# Shaping an antibody interface against ZapA

The target is the cell division protein ZapA, from the Bacteroidota/Chlorobiota group: MSTTVKIQVLGHTLPLKVADHEAKSIQRVGQFVDETLSEFTEAAKNQPESLVLILGAMRIAETLFGEQRKTEALQTEVRTLRQELESLKKESQEALETAAAQGGASGRAEHEIQDEVISSLTKRLEQLVDAHQTGASGTSAPF

The starting binder is an antibody Fv, with heavy (VH) and light (VL) domains: VH: QVQLQQSGADLVRPGASVKLSCTASGFFLTISSIHWVKQRPEQGLEWIGRILAAFGVPKYAPKFQDKATLTADTSSNTAYLQLSSLTSEDTAVYYCGRIGWFGSWGQGTTLTVSS VL: DIVMTQSQKLMSTSVGDRVSITCKASQIVGNRFAWYQQKPGQSPKPLIYLISYRFTGVPDRFTGSGSGTDFTLTINNVQSDDLADYFCLQYGSVPLTFGAGTKLELK

A model of the two together, with the target as the first chain:
């Protein structure tokens, strides 16, 4: 099913017929474009509208490339965290095997040892995630 | 990464002028509006004005029309706020930033006007 | 000038509560309305733009709503990290004007 939405940009009204599930997202696109172009509205009194549109397009392209750089940095961080998680899983397995080999005479329940190892690894994972999130965070919004 | 790096804290005498800087990285200053905001604990946030370097035409709040001068240097990607005839009322933290979709703010510059 | 009034200067709450911070404009404001968060010693951090859109990285528990002269920032499931000052901003008419702020503190 389809609906008609009215997009307003720089005082122009553009009626668009879209699928019902697209209506909200196309309104958001229109509002974003309108806000971006409106930074130039006061200055546009003395300038051709084509210049305002070109500068707005450059601003949107700059934003797009900025988001692409953030995406690439996040993908690298995810890759690094996955490698560290695999390392942590190996440390967990080795610690469990070592504790089992040495603790065969200790009498401690196996689930108590597992709980201690899980808690320690959870803390370490949280520290690694926090460190990478902090190092990758920018001051730009939206992402 | 988008950043707005502001100049360091400044202590100046009444009657002087000061020029605060705001250097952009990760985006083109030329095609962005840079806004300046004054913050005092009891007065809150006050908008001083904005400049869009592409047109070189600033816009000021009426309260700051005779106090502030906004300029931009696109070659250094830096916006400036000049404050003249300083008084104790100008003691504040000054922020530069972008407003709207990709809003980002500098860390602020503390200005102290004291004898 | 459009005056933005945040009638609640201070709000006390508990972790897990739902809090609504209000902002009233002296005249009708279009969709260029935003919310900012500021923690002590930090610059203002954007939360909401165009009345209701969250900036990327802002948790889903923050929601913005309103129209005309009445706007609301709602924080569901308040966390200790949400202790801050909250300011509204209209950015559609020059001069841009901020609310005086609402300080949120935990009991």
């Amino acid at each position: 099913m389809s609906t008609t939405v009215k997009i307003q940009v720089l005082g122009h009204t553009l009626p668009l017929k879209v699928a019902d599930h697209e209506a909200k997202s196309i309104q958001r696109v229109g509002q974003f474009v309108d806000e971006t172009l409106s930074e130039f509205t006061e200055a546009a009194k003395n300038q051709p509208e084509s210049l305002v549109l070109i500068l707005g397009a450059m601003r949107i392209a700059e934003t797009l490339f900025g988001e692409q750089r953030k995406t690439e940095a996040l993908q690298t961080e995810v890759r690094t965290l996955r490698q560290e998680l695999e390392s942590l899983k190996k440390e967990s397995q080795e610690a469990l095997e070592t504790a089992a080999a040495q603790g065969g005479a200790s009498g401690r329940a196996e689930h108590e040892i597992q709980d201690e190892v899980i808690s320690s690894l959870t803390k370490r994972l949280e520290q690694l995630v926090d460190a990478h999130q902090t190092g990758a965070s920018g001051t730009s919004a939206p992402f | 990464q988008v950043q707005l790096q502001q100049s360091g804290a400044d202590l100046v005498r009444p009657g002087a002028s000061v020029k605060l800087s705001c250097t952009a990285s990760g985006f083109f200053l030329t095609i962005s509006s840079i806004h300046w905001v004054k913050q005092r604990p009891e007065q809150g946030l006050e908008w001083i004005g904005r400049i869009l370097a592409a047109f070189g035409v600033p816009k000021y709040a009426p309260k700051f029309q005779d106090k502030a001068t906004l300029t931009a240097d696109t070659s250094s990607n830096t916006a400036y706020l000049q404050l003249s005839s300083l008084t104790s009322e100008d003691t504040a933290v000054y922020y530069c930033g972008r407003i709207g979709w990709f809003g980002s703010w500098g860390q602020g510059t503390t200005l102290t006007v004291s004898s | 000038d459009i005056v933005m009034t945040q009638s609640q200067k201070l709000m006390s709450t508990s972790v897990g509560d739902r809090v609504s911070i209000t902002c009233k404009a002296s005249q009708i404001v279009g969709n260029r309305f935003a919310w900012y968060q500021q923690k002590p010693g930090q610059s203002p951090k954007p939360l909401i733009y165009l009345i209701s859109y969250r900036f990327t990285g802002v948790p889903d528990r923050f929601t913005g709503s309103g129209s005309g002269t009445d706007f609301t920032l709602t924080i569901n499931n308040v966390q200790s990290d949400d202790l801050a000052d909250y300011f509204c901003l209209q950015y559609g008419s020059v001069p841009l004007t901020f609310g005086a702020g609402t300080k949120l503190e935990l009991k």

The site is mostly helical. It includes acidic target residues (Asp34, Glu35, Glu39, Glu42, Glu62), basic ones (Arg28, Arg59) and hydrophobic ones (Phe32, Phe40, Leu55, Met58). All structures and binding effects here are computed predictions, not measurements.

Numbering is sequential along each chain, with antibody residues marked heavy or light. Each design is built on and compared with the reference, the best so far, beginning with the starting antibody.

## Design 1

Light Tyr53 packs against target Arg28 and hydrogen-bonds to target Gln31. What happens on changing this tyrosine 53 to asparagine?

Prediction: The edit is predicted to diminish binding, and the reference stays. The complex cannot be placed confidently, so new contacts are unknown. The ring's packing may matter in this starting context.

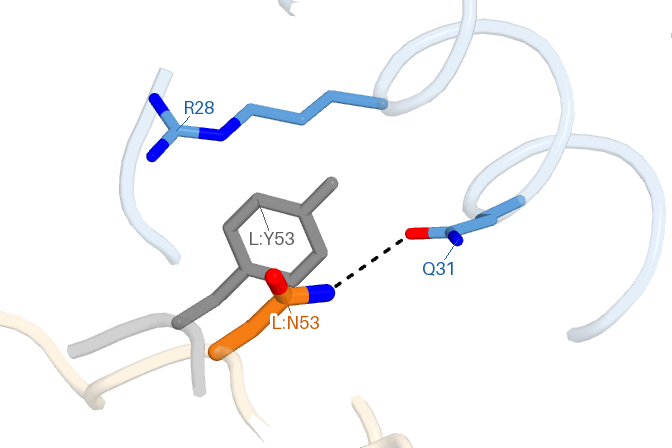
Light tyrosine 53 to asparagine near target Arg28 and Gln31, with the old side chain gray, the new orange and the target blue. Dashes in these pictures mark polar contacts in a single prediction; the text follows the consensus of the predictions, so the two can differ.

## Design 2

Heavy Phe55 rests on target Ala43, Gln47, Leu51 and Leu55. What follows from phenylalanine 55 to leucine?

Prediction: The change is predicted to be tolerated, without gain, and is not kept. Leucine touches target Ala43, Ala44 and Leu55, suggesting that a smaller hydrophobic group suffices here.

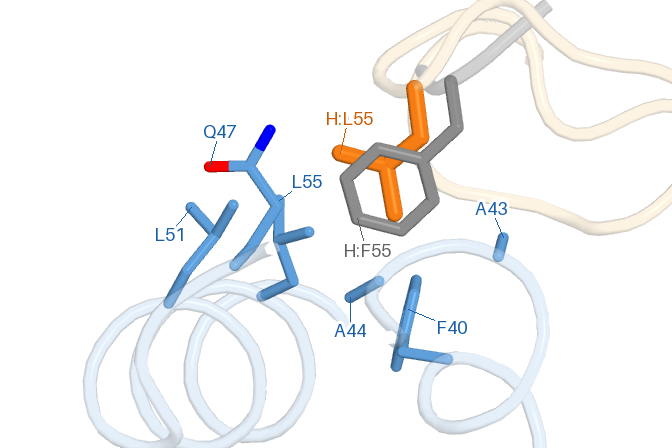
Heavy phenylalanine 55 to leucine among target Ala43, Ala44, Leu51 and Leu55.

## Design 3

Heavy Trp101 packs on target Phe32 and Glu35, its backbone hydrogen-bonding to the latter. Light Arg32 forms a salt bridge with target Asp34 and hydrogen-bonds to that residue's backbone and to target Ser38. How do heavy tryptophan 101 to valine and light arginine 32 to tyrosine fare together?

Prediction: The pair is predicted to be severely damaging and is dropped. No reliable arrangement emerges. Losing the salt bridge could contribute, but the edits cannot be separated.

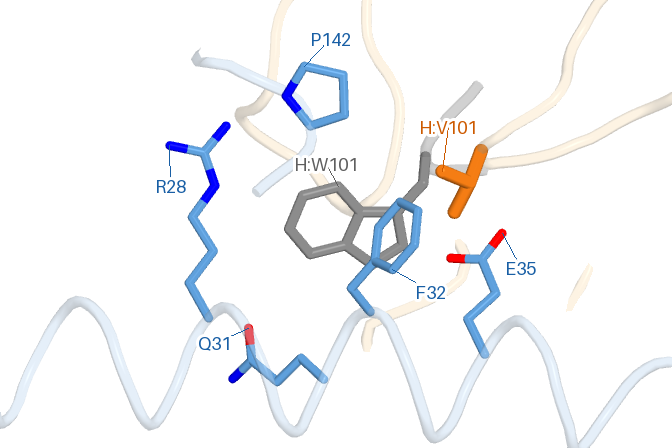
Heavy tryptophan 101 to valine near target Phe32 and Glu35.

## Design 4

Light Arg32 engages target Asp34 and Ser38. What does arginine 32 to histidine do alone?

Prediction: Predicted binding diminishes, with no trustworthy pose, so arginine stays. Histidine is shorter and mostly uncharged, and probably cannot sustain the salt bridge.

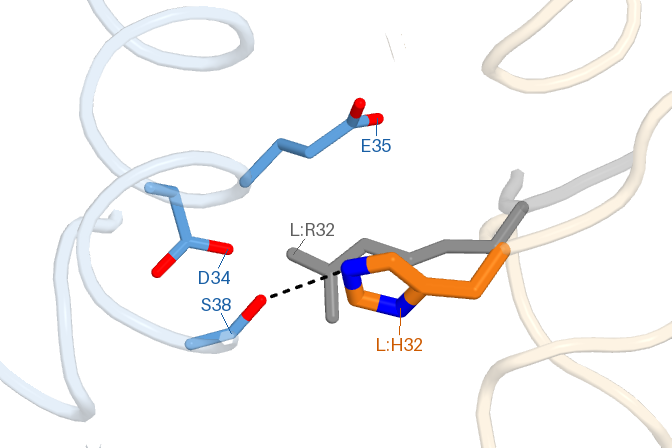
Light arginine 32 to histidine beside target Asp34, Glu35 and Ser38.

## Design 5

Heavy Ser32 only grazes target Glu39, Arg59 and Glu62. What comes of serine 32 to asparagine?

Prediction: This edit is predicted to boost binding and gives the new reference. Asparagine packs on target Arg59 and hydrogen-bonds to it and to target Glu62, although heavy Phe55 loses target Gln47. A longer side chain that both donates and accepts hydrogen bonds likely suits these oppositely charged neighbours.

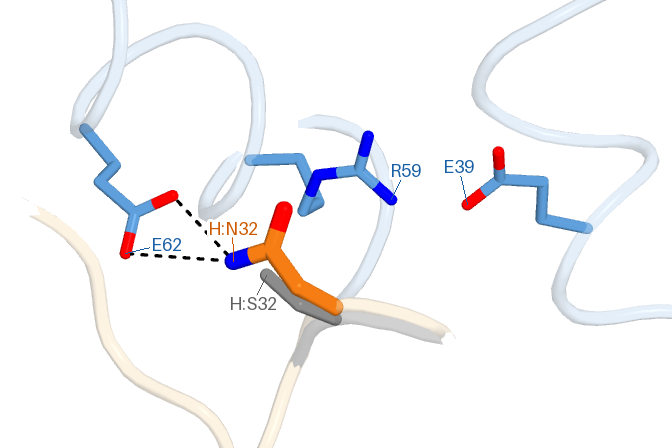
Heavy serine 32 to asparagine near target Glu39, Arg59 and Glu62.

## Design 6

Heavy Ala54 and light Val94 lack steady target contacts, while heavy Phe55 touches target Ala43, Ala44, Leu51 and Leu55. What about heavy alanine 54 to valine, heavy phenylalanine 55 to leucine and light valine 94 to phenylalanine?

Prediction: The combination is predicted to be advantageous and becomes the reference. Heavy Val54 reaches target Leu55, and light Phe94 packs on target Glu42. Heavy Leu55 keeps the old contacts except target Leu51, and heavy Trp101 loses a hydrogen bond to target Thr36. Leucine alone was neutral earlier, so added packing at either or both other positions plausibly explains the gain.

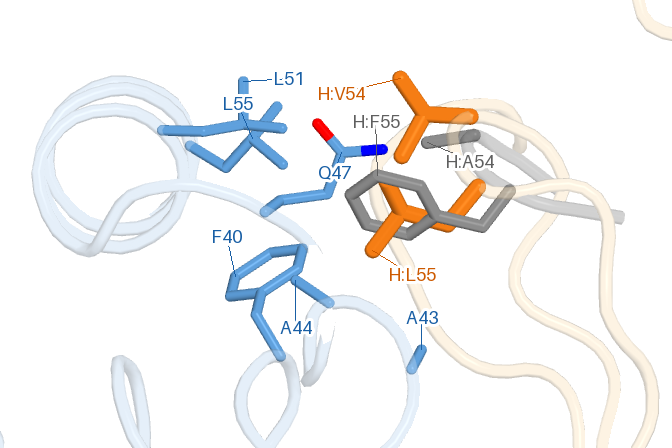
Heavy alanine 54 to valine and phenylalanine 55 to leucine near target Phe40, Ala43 and Leu55.

## Design 7

Heavy Ile31 packs on target Met58 and Arg59, and heavy Arg50 forms a salt bridge with target Glu42. What is the effect of isoleucine 31 to lysine with arginine 50 to isoleucine?

Prediction: Binding is predicted to diminish sharply, and neither edit is kept. The complex has no dependable placement. Positive charge near target Arg59, the lost salt bridge, or both could be responsible.

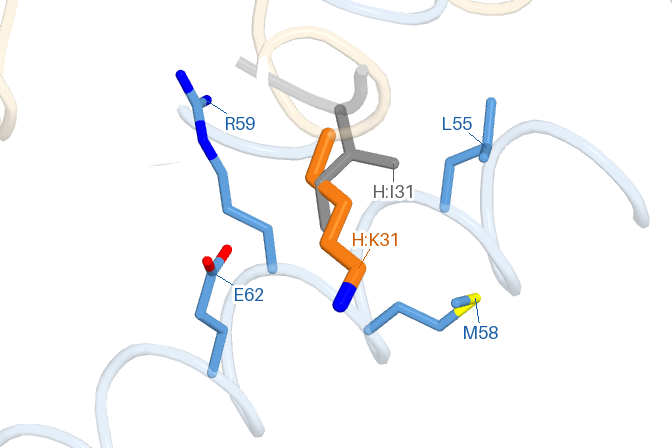
Heavy isoleucine 31 to lysine near target Met58 and Arg59.

## Design 8

Heavy Arg98 lies near the like-charged target Arg59. Light Asn31 brushes target Gln31, and light Thr56 brushes target Pro142. How do heavy arginine 98 to serine, light asparagine 31 to glycine and light threonine 56 to tryptophan fare?

Prediction: The set is predicted to be damaging, leaving the reference unchanged. The serine and glycine make no steady contact, while the tryptophan meets target Lys70 and Ala141. The antibody shifts, forming some contacts but losing heavy-chain packing on target Phe32 and Leu55. That loss may outweigh any relief of repulsion.

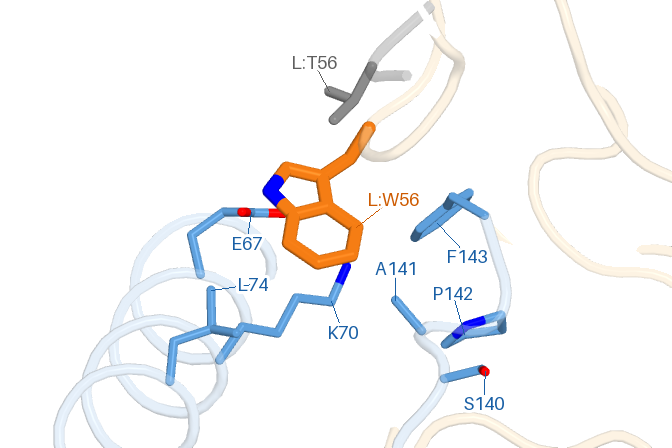
Light threonine 56 to tryptophan near target Lys70, Ala141 and Pro142.

## Design 9

Heavy Phe28 meets target Glu62 through packing and a backbone hydrogen bond, and heavy Phe102 lies against target Phe32 and Thr63. What follows from phenylalanine 28 to isoleucine with phenylalanine 102 to isoleucine?

Prediction: Predicted binding holds about level, and the reference stays. Heavy Ile28 preserves the contacts, while heavy Ile102 packs on target Arg59 instead. Gains and losses around target Ala43, Glu42 and Leu55 may cancel.

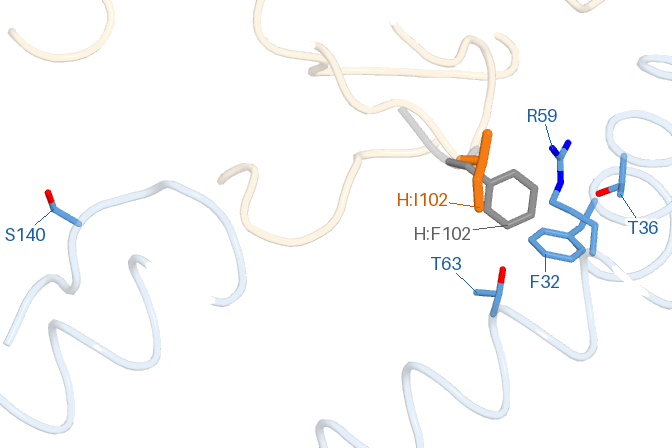
Heavy phenylalanine 102 to isoleucine near target Phe32, Arg59 and Thr63.

## Design 10

Heavy Phe102 touches target Phe32 and Thr63, whereas light Phe55 has no steady partner. What about heavy phenylalanine 102 to glycine with light phenylalanine 55 to histidine?

Prediction: The pair is predicted to be tolerated but is not adopted. Neither new residue makes steady contact. Heavy Trp101 gains packing on target Glu35 and a hydrogen bond to target Thr36, perhaps compensating.

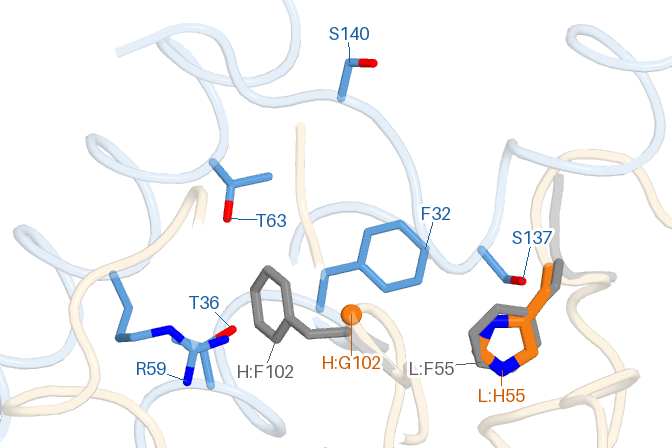
Heavy phenylalanine 102 to glycine and light phenylalanine 55 to histidine, with target Phe32, Thr63 and Ser137.

## Design 11

Heavy Phe28 contacts target Glu62, heavy Gly103 has no steady contact, and light framework Tyr49 hydrogen-bonds to target Arg28. What results from heavy phenylalanine 28 to serine, heavy glycine 103 to aspartate and light tyrosine 49 to leucine?

Prediction: These edits are predicted to diminish binding and are discarded. Serine keeps only the backbone hydrogen bond, aspartate finds no partner, and leucine merely skims target Glu35. Light Tyr53 also loses its hydrogen bond to target Gln31. The combined losses may explain the decline.

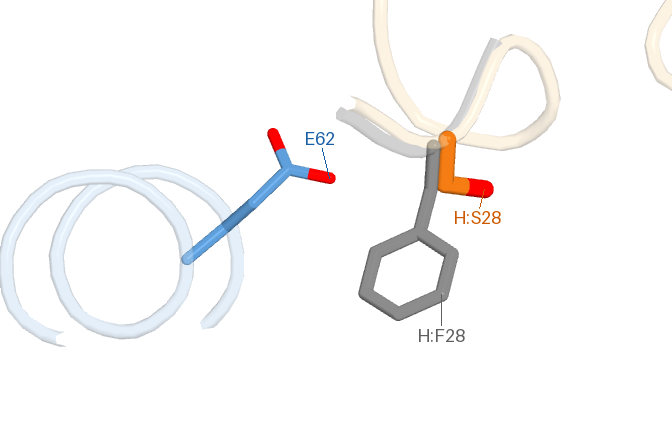
Heavy phenylalanine 28 to serine beside target Glu62.

## Design 12

Heavy Val57 has no steady contact. Heavy Trp101 packs on target Phe32, its backbone hydrogen-bonding to target Glu35. How do valine 57 to serine and tryptophan 101 to serine fare?

Prediction: A boost in binding is predicted, making this the reference. Heavy Ser101 retains those contacts and adds a side-chain hydrogen bond to target Glu35, while heavy Ser57 stays unengaged. A hydroxyl suits a carboxylate, though neither edit is tested alone.

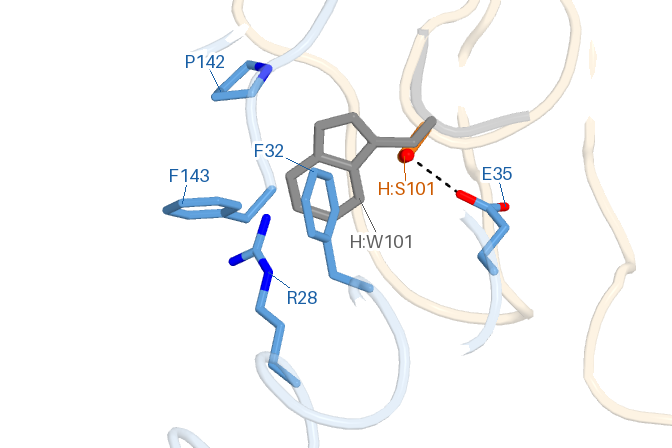
Heavy tryptophan 101 to serine near target Phe32 and Glu35.

## Design 13

Neither heavy Leu29 nor light Ser52 steadily touches the target. What comes of heavy leucine 29 to isoleucine with light serine 52 to aspartate?

Prediction: Little change is predicted, and the reference stands. Both positions remain out of contact, which probably explains it.

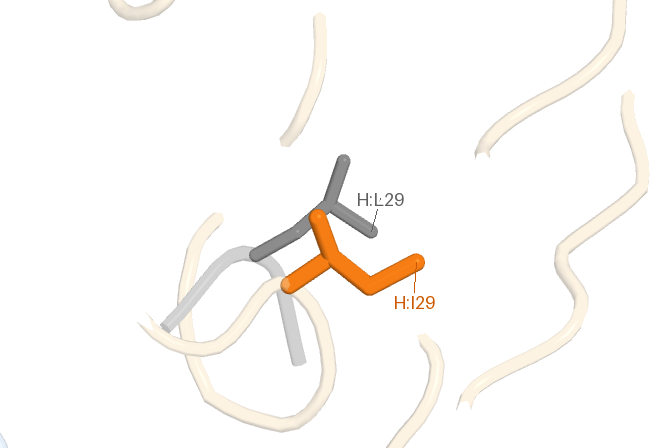
Heavy leucine 29 to isoleucine, with no target residue close enough to draw.

## Design 14

Light Phe55 has no steady target partner. What does phenylalanine 55 to histidine do alone?

Prediction: The edit is predicted to be neutral and is not retained. Histidine finds no partner either.

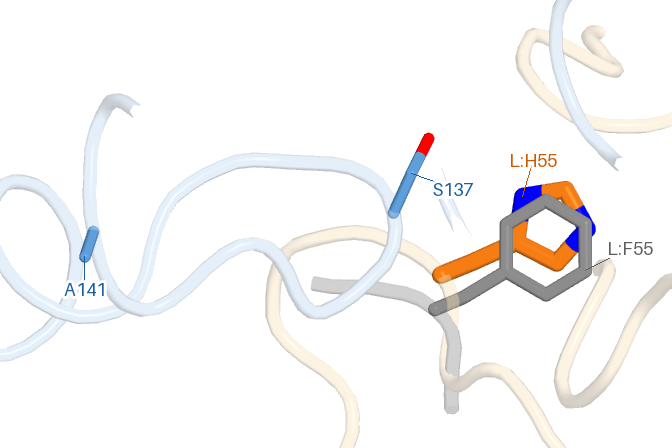
Light phenylalanine 55 to histidine near target Ser137 and Ala141.

## Design 15

Heavy Phe102 packs on target Phe32 and Thr63. Light Tyr53 packs on target Arg28 and Gln31, hydrogen-bonding to the latter. What follows from heavy phenylalanine 102 to glycine with light tyrosine 53 to asparagine?

Prediction: Both together are predicted to be tolerated, without displacing the reference. Glycine loses contact and the pose moves, with light Asn53 hydrogen-bonding to target Arg28 as light Tyr49 lets go. Unlike in design 1, improvements elsewhere may cushion the loss of the tyrosine.

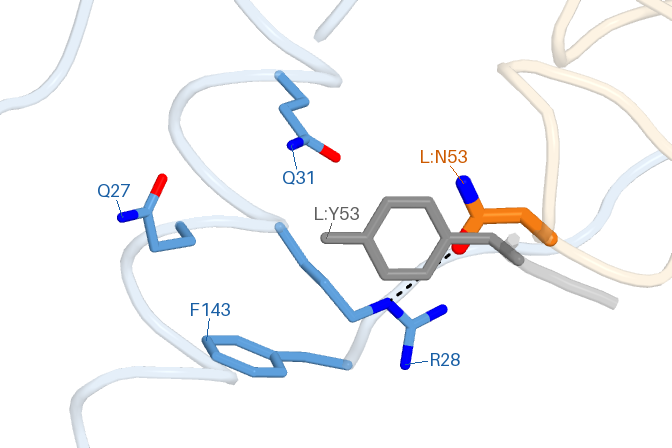
Light tyrosine 53 to asparagine near target Gln27, Arg28 and Gln31.

## Design 16

Light Tyr53 contacts target Arg28 and Gln31, while light Phe55 and Gly92 lack steady contacts. What about tyrosine 53 to asparagine, phenylalanine 55 to histidine and glycine 92 to leucine?

Prediction: Modelled binding is about unchanged, so the reference remains. Asparagine only grazes the old partners, and the other new residues stay unengaged. The antibody shifts, and light Tyr49 releases target Arg28. The contacts do not explain why this costs so little.

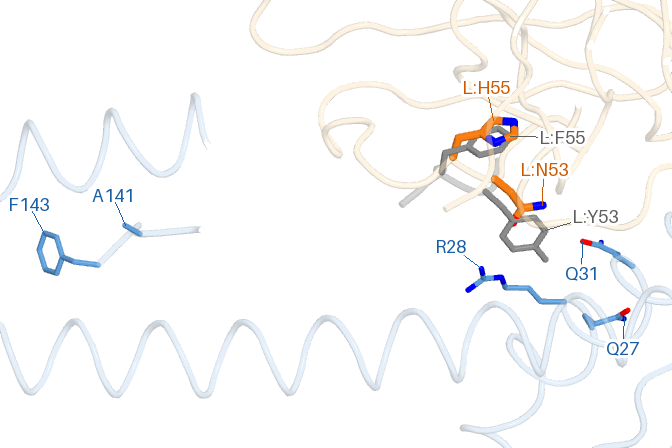
Light tyrosine 53 to asparagine and phenylalanine 55 to histidine, with target Arg28, Gln31 and Ala141.

## Design 17

Heavy Leu29, heavy Gly56 and light Phe55 all lack steady target contacts. How do heavy leucine 29 to isoleucine, heavy glycine 56 to serine and light phenylalanine 55 to histidine fare?

Prediction: The set is predicted to be tolerated, with no advantage, and is not kept. None gains a partner. Heavy Ser57 picks up target Ala43 while heavy Leu55 loses target Phe40, possibly an even trade.

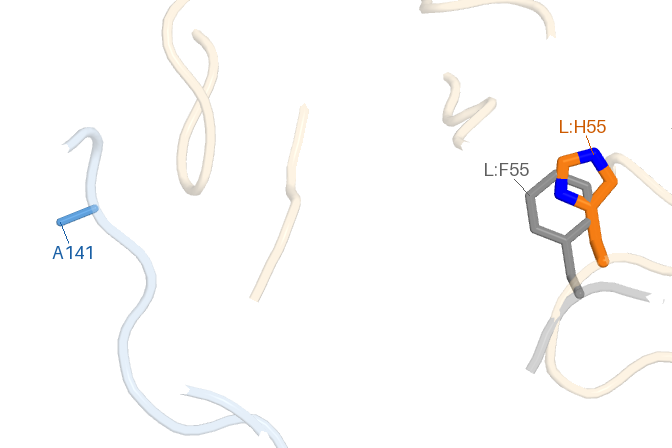
Light phenylalanine 55 to histidine near target Ala141.

## What ZapA wants from a binder

Design 12 is the overall best, carrying heavy Asn32, Val54, Leu55, Ser57 and Ser101, and light Phe94. Its predicted binding is far better than the start's, with moderate confidence in the interface.

Its sequence is: VH: QVQLQQSGADLVRPGASVKLSCTASGFFLTINSIHWVKQRPEQGLEWIGRILAVLGSPKYAPKFQDKATLTADTSSNTAYLQLSSLTSEDTAVYYCGRIGSFGSWGQGTTLTVSS VL: DIVMTQSQKLMSTSVGDRVSITCKASQIVGNRFAWYQQKPGQSPKPLIYLISYRFTGVPDRFTGSGSGTDFTLTINNVQSDDLADYFCLQYGSFPLTFGAGTKLELK

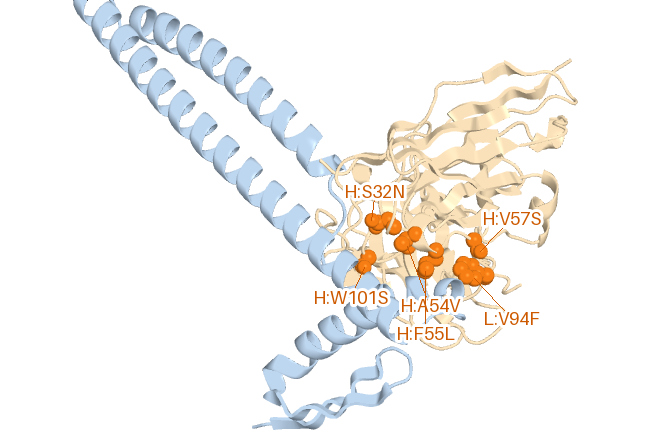
The final complex, with the target pale blue, the binder pale orange and side chains differing from the start as orange spheres.

The predictions favor long, positive side chains facing the target's acids: light Arg32 at Asp34, and heavy Arg50 and Lys59 at Glu42. They favor neutral hydrogen-bonding groups too: heavy Asn32 at target Arg59 and Glu62, heavy Ser33 at target Glu39, and heavy Ser101 and light Tyr91 at target Glu35.

Hydrophobic packing comes from heavy Ile31 on target Met58, from heavy Leu52, Val54 and Leu55 on the target's Phe40, Ala43 and Leu55 patch, and from light Phe94 on target Glu42. Rings appear optional at heavy 28, 55, 101 and 102, and light Tyr53 seems more important in the starting antibody than later.

The predictions argue against replacing light Arg32 and, less certainly because the edits came in groups, against removing heavy Arg50, putting positive charge at heavy 31, or stripping contacts from heavy 28 and light 49 together. Edits that leave a residue out of reach of the target generally offer little predicted gain.